The target is a GrpB family protein from Bacillaceae.

Target sequence: MARKVEVTEYQPDWKAFCQSEVHRLSLVLDQEQVHFHHIGSTAVPGLAAKPIIDLLAEVPDLSWIDRRSPLIESKLGYIARGENGIAGRRYFFYETGDGTRLFHLHAYPVNHPEIERHLAFRDYLIAHPNTARSYGTLKKKLADKHPDDIDSYISGKDEFVKEAERAALKWKKGCP

Starting nanobody, numbered sequentially along its chain: EVQLVESGGGLVQAGGSLRLSCVASGIILKNHDMAWYRQPPGNERDWVATIIDEDTKEADSVKGRFTVSRDNAKNTLYLQMNSLEPEDTATYYCWDHKYFIWGQGTLVTVSS

Folding the sequences together gives this model.
Amino acid sequence: MARKVEVTEYQPDWKAFCQSEVHRLSLVLDQEQVHFHHIGSTAVPGLAAKPIIDLLAEVPDLSWIDRRSPLIESKLGYIARGENGIAGRRYFFYETGDGTRLFHLHAYPVNHPEIERHLAFRDYLIAHPNTARSYGTLKKKLADKHPDDIDSYISGKDEFVKEAERAALKWKKGCP
Amino acid sequence: EVQLVESGGGLVQAGGSLRLSCVASGIILKNHDMAWYRQPPGNERDWVATIIDEDTKEADSVKGRFTVSRDNAKNTLYLQMNSLEPEDTATYYCWDHKYFIWGQGTLVTVSS
Repeated sequence: MARKVEVTEYQPDWKAFCQSEVHRLSLVLDQEQVHFHHIGSTAVPGLAAKPIIDLLAEVPDLSWIDRRSPLIESKLGYIARGENGIAGRRYFFYETGDGTRLFHLHAYPVNHPEIERHLAFRDYLIAHPNTARSYGTLKKKLADKHPDDIDSYISGKDEFVKEAERAALKWKKGCP
Repeated sequence: EVQLVESGGGLVQAGGSLRLSCVASGIILKNHDMAWYRQPPGNERDWVATIIDEDTKEADSVKGRFTVSRDNAKNTLYLQMNSLEPEDTATYYCWDHKYFIWGQGTLVTVSS
């Protein structure tokens, strides 16, 4: 069955849920060794988004996270997917007991270029509310158009996301 | 059907103590990651404390004053709140991570 595409208005609870999930993760991923960030659309106040909270973990190296991957799965209930399309990443997802996707965990070794991309994108949208509003409108339109077609939803936002990421990285380099 | 029912809220003077309870039905509580959240009047819901197996963690704002625990025989989660301050005034919610559900909440009012 095709996965449903649902975009909701911004939910303040997303911040609290991310904070709690960082705590759950820190029982396996020691915070003295790992820096956690709330990333993606749910990290941008006011931005309509799929209600899936993206977390980024800056880890010492890939072998460090690989040694802990079994506990992330068995103790915290995540499903590991390896790189899942991005070299040097470890990707995990979490679904509730009824199959609702709630969390994505992106682990990167420190200094991985994807860290800057994720953080710049988030920070840029926070600093540019009109751009965030345009993105939210686009997402709602795509979800209405493709309610049972996650691939078409993702494809439909790709150009906007790539342009915003390029702008975000340039903006961050010029930020005083 | 999974249900979480909080109780133990009330009016208490600053410096006082309360113990909140959350009775679970439809789940075996010890097999679930559980948490307490609170919503101050007119504000967003904040995370308070989490328990996973025997491990607990409390938010910095309540650390040293609040303790989360559970009694698996009674299928009940507890929040012991000591040294209460007026800023602790909120509706407190029990939360189940596996099914992502809330209880109805119990109101705690801390008077100065």

All structures and outcomes here come from structure prediction, and none has been tested experimentally.

The first variant carries H97Y in the nanobody's CDR3, and is predicted to weaken binding greatly. H97 hydrogen-bonds to target E21, R24 and Y94. The longer tyrosine bonds to target S20 instead, still lying against R24 and keeping a backbone hydrogen bond to Y94. Elsewhere, binder Y37 loses target F17 and binder D55 loses target L27. In this setting, the new contacts apparently do not repay the lost ones.

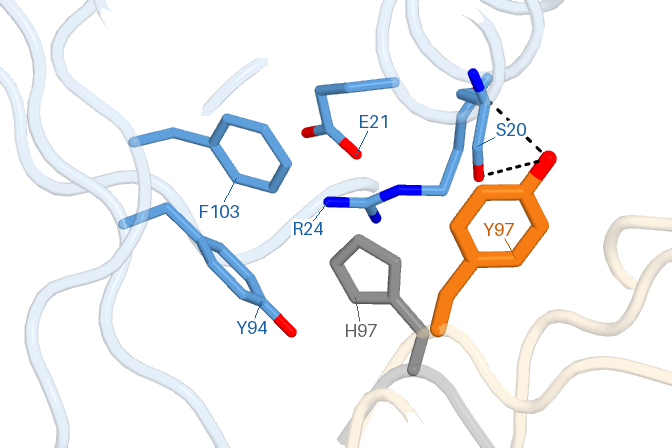
H97Y, with the old side chain in gray, the new one in orange, and target S20, E21, R24 and Y94 in blue. Each close-up shows one of several predicted models, with close polar atoms joined by dashes; the text goes by what most predictions agree on, which may be fewer bonds.

The next variant combines K57D in CDR2 with H97F and Y99R in CDR3. It is predicted to be very damaging, and no reliable binding arrangement emerges. In the parent, still the starting design, K57 rests on target H23 and Y99 on target G97. Phenylalanine cannot reproduce the side-chain hydrogen bonds of H97, but any of the three mutations could be responsible.

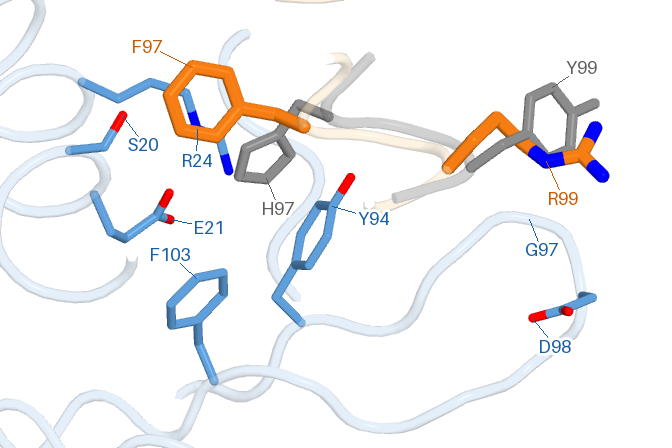
H97F and Y99R near target E21, R24, Y94 and G97.

Together, K30S in CDR1, I52V in CDR2 and H97Y are predicted to strengthen binding, and this variant becomes the parent. Binder position 30 has no lasting contact before or after. V52 keeps the isoleucine's contacts with target R24 and L27 and adds K75, while binder T50 now meets R24. Y97 again trades the histidine's hydrogen bonds for bonding to target S20. Since H97Y alone fared badly, its effect evidently depends on one or both companions. The smaller valine may let the surfaces settle differently, but that mutation is not isolated.

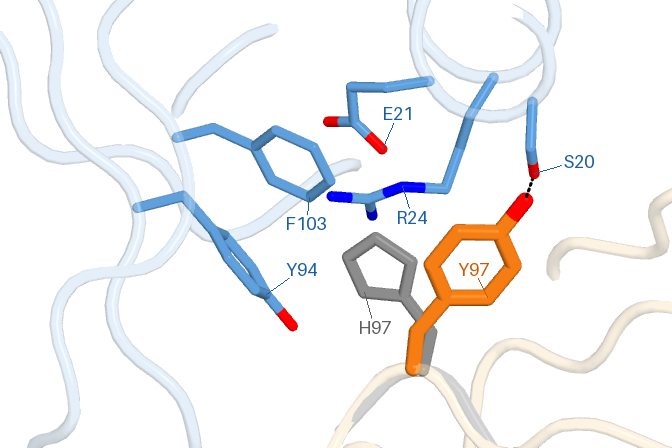
H97Y beside target S20, E21, R24 and Y94.

A large loss of binding is predicted for D33E in CDR1, D53Q in CDR2 and Y97L. E33 still touches target R24 but lacks the aspartate's salt bridge, so keeping a charge does not guarantee keeping its interaction. Neutral Q53 gives up the salt bridge to target K75. L97 lies against target R24, Y94 and F103, but cannot hydrogen-bond to S20. Each loss could contribute.

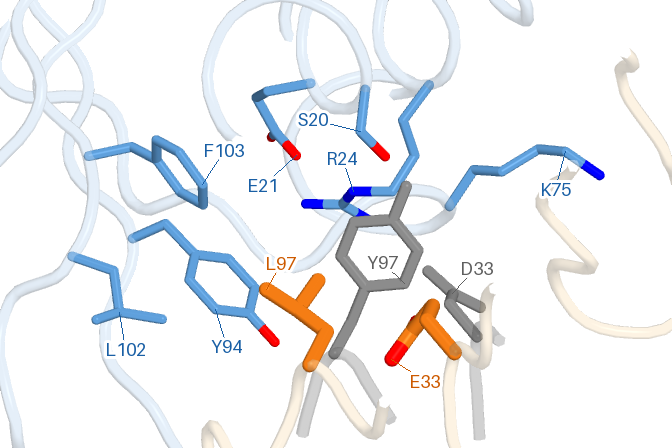
Y97L and D33E among target S20, R24, Y94 and F103.

Three CDR2 mutations, T50Y, V52E and D55W, are predicted to be severely damaging, leaving the complex without a dependable model. In the parent, T50 touches target R24, V52 touches R24, L27 and K75, and D55 touches L27 and pairs with the charge of K75. Bulky rings may crowd this patch, and glutamate may sit poorly against leucine, though neither idea is tested separately.

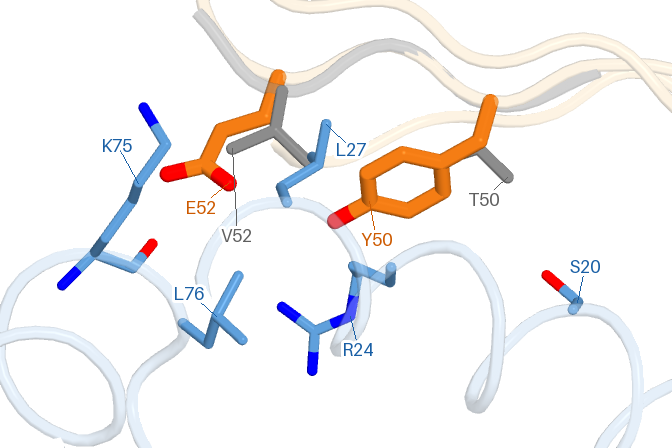
V52E and T50Y laid onto the parent's pose, near target R24, L27 and K75.

K57D on its own is predicted to be advantageous and is carried forward. The lysine only rests against target H23 and L27, whereas aspartate keeps those contacts and adds a hydrogen bond to H23. A short carboxylate is a good partner for a histidine ring, which plausibly explains the gain. Binder Y97 also engages target S20 more fully, although binder V52 and D55 both lose target K75. A mutation from a poor combination can thus be useful in another setting.

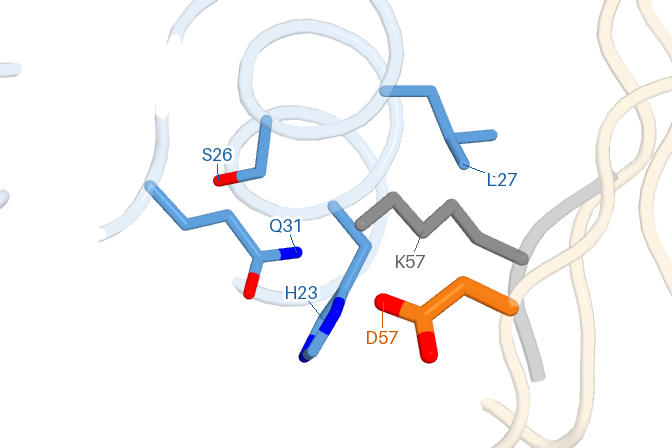
K57D next to target H23 and L27.

Y97I is predicted to weaken binding sharply. The parent's tyrosine hydrogen-bonds to both the side chain and backbone of target S20, and its own backbone bonds to target Y94. Isoleucine loses all of this and lies against target R24, Y94 and F103. Nonpolar contact seems a poor substitute, even with binder T50 picking up a hydrogen bond to S20.

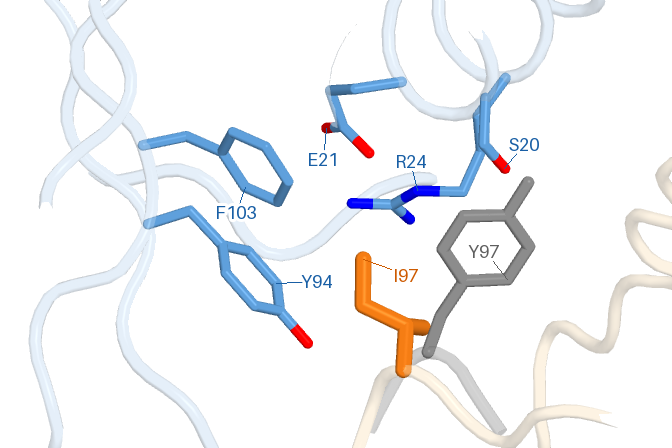
Y97I with target S20, R24, Y94 and F103.

With D57L, the prediction is for much weaker binding. Leucine is close to aspartate in shape and still touches target H23 and L27, but it cannot hydrogen-bond to H23. Binder V52 and D55 regain target K75, while binder Y37, R45 and T50 each lose some packing. Both lysine and leucine trail aspartate here, which points to the H23 bond as the useful feature.

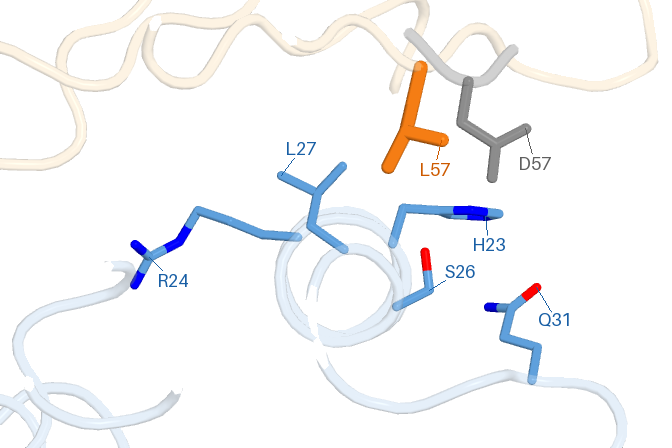
D57L beside target H23 and L27.

Y97F removes just a hydroxyl and is predicted to be highly damaging. The ring still lies on target S20 and R24, and the backbone bond to target Y94 survives, but the hydrogen bonds from this position to S20 disappear. Smaller shifts occur elsewhere, including a new bond from binder T50 to S20. This close comparison suggests that the ring is insufficient without its polar tip.

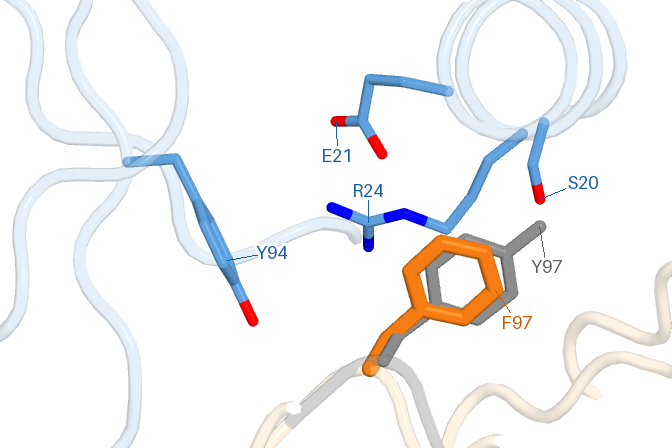
Y97F against target S20, R24 and Y94.

Stronger binding is predicted for D55K, which gives the new parent. D55, no longer paired with target K75, only grazes target L27. Lysine lies along L27 and hydrogen-bonds to its backbone. The likely advantage is that a long hydrocarbon stem suits the leucine, while the terminal amine can reach a carbonyl.

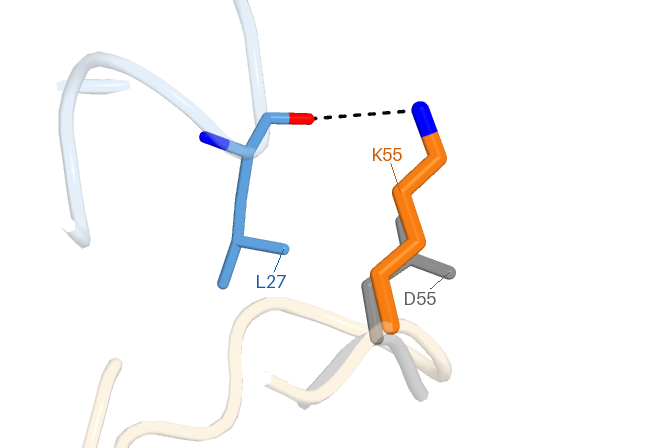
D55K alongside target L27.

Y99L is predicted to be tolerated, with no clear change, so the parent stays. The tyrosine rests on target G97, while leucine finds no consistent partner. The backbone hydrogen bond between binder K98 and G97 also goes. Contact with this target loop appears to contribute little.

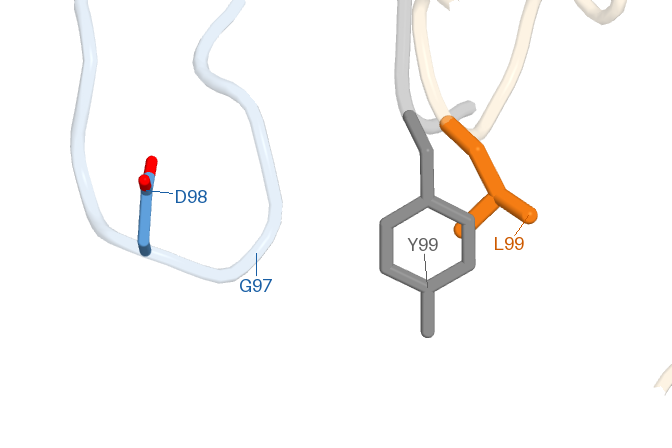
Y99L near target G97 and D98.

W95L, in CDR3, is predicted to leave binding about the same and is not kept. Tryptophan stacks against target F17, which the smaller leucine hardly reaches. Binder Y37, F100 and W102 also cover F17, perhaps making this ring dispensable.

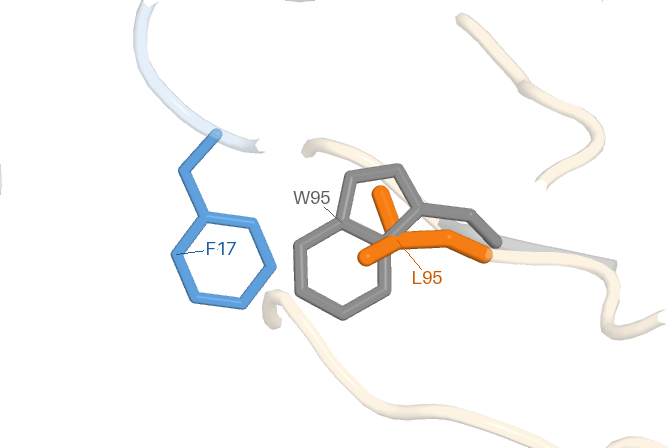
W95L beside target F17.

The CDR2 combination D53F, K55R and T56I is predicted to weaken binding substantially. F53 touches target K75 but cannot form the aspartate's salt bridge. R55 keeps the hydrogen bond to the backbone of target L27 but loses the lysine's packing. Binder position 56 only brushes L27 either way. The salt bridge is a reasonable suspect, since the poor variant containing D53Q also lacks it, but neither variant isolates it.

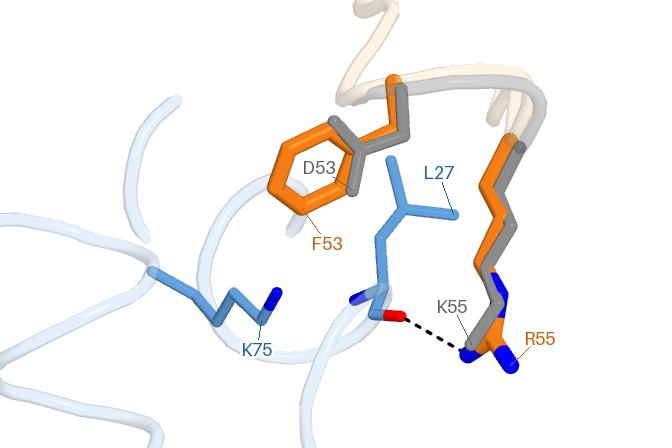
K55R and D53F with target L27 and K75.

S30R, Y97R and Y99N are together predicted to be tolerated, without a clear gain, and the parent is retained. Binder position 30 stays out of steady contact, and N99 lets go of target G97. R97 gives up the bonds to target S20 but forms a salt bridge with E21 and a hydrogen bond to Y94, at the price of approaching the like charge of R24. These new polar partners may compensate in a way that isoleucine and phenylalanine cannot.

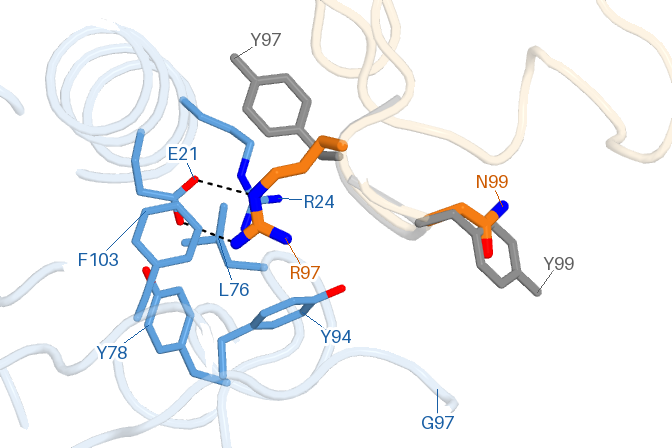
Y97R and Y99N near target E21, R24, Y94 and G97.

D33Y, V52D and the CDR3 mutation F100V are predicted to be very damaging, and no convincing complex is obtained. The mutations remove the charge that pairs with target R24, put a carboxylate where valine meets target L27, and shrink a ring nestled among target F17, T96, L102 and F103. Their separate costs are unknown.

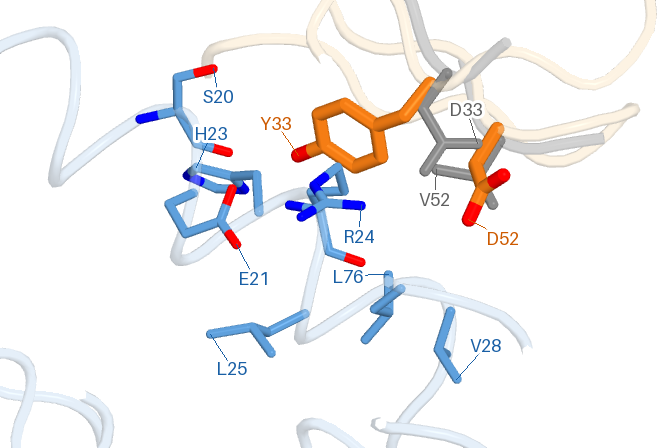
D33Y and V52D laid onto the parent's pose, near target H23, R24 and V28.

V52G is predicted to weaken binding drastically, and the nanobody's placement becomes uncertain. Valine fills the space against target R24 and L27, and glycine has no side chain to do so. It may also make CDR2 more flexible. Whatever the benefit of trimming isoleucine to valine, some nonpolar bulk appears necessary.

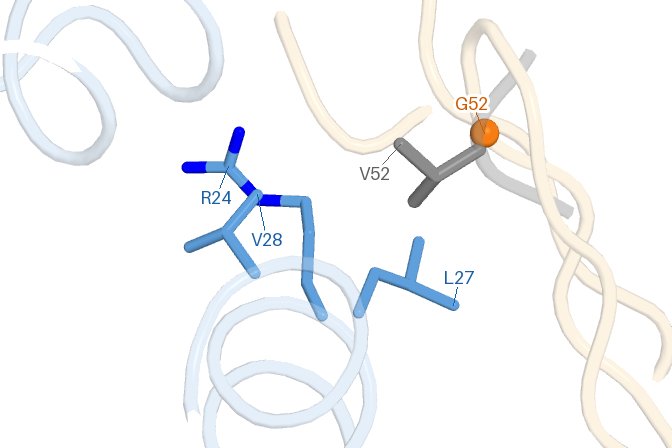
V52G beside target R24, L27 and V28.

The best design is the parent established by D55K, carrying K30S, I52V, D55K, K57D and H97Y. It is predicted to bind far more strongly than the starting nanobody, with a confidently modelled interface.

Final sequence: EVQLVESGGGLVQAGGSLRLSCVASGIILSNHDMAWYRQPPGNERDWVATIVDEKTDEADSVKGRFTVSRDNAKNTLYLQMNSLEPEDTATYYCWDYKYFIWGQGTLVTVSS

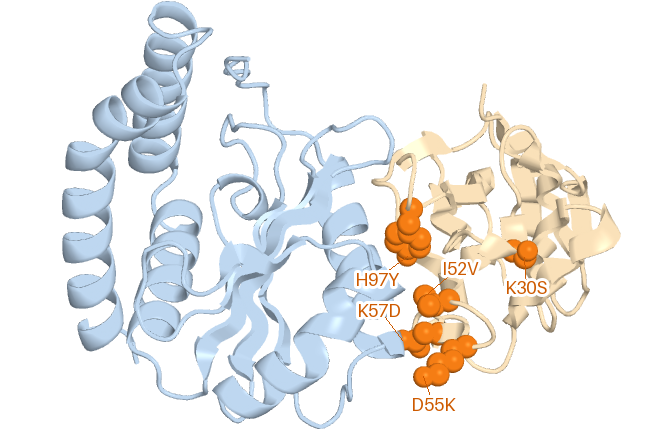
The final complex, with the target in pale blue, the binder in pale orange and the mutated side chains as orange spheres.

The predictions favor a binder that follows the target helix from F17 to L27 and meets its polar groups with specific partners. The clearest preferences are aspartate at binder position 57 for target H23, lysine at 55 for target L27, and a compact nonpolar residue such as valine at 52 against target R24 and L27. Position 97 needs a side chain that can hydrogen-bond. Tyrosine serves target S20, though only with suitable accompanying mutations, and arginine reaching target E21 is a possible alternative.

Binder D33 and D53, which pair with target R24 and K75, and binder F100, beside target F17, are worth keeping, although they change only in combinations. Framework residues Y37, E44, R45, W47 and W102 also line the interface but are never varied. Binder positions 30, 95 and 99 look more forgiving. The predictions argue against purely nonpolar residues at 57 or 97 and glycine at 52, and less certainly against an acid at 52 or large rings at 50 and 55.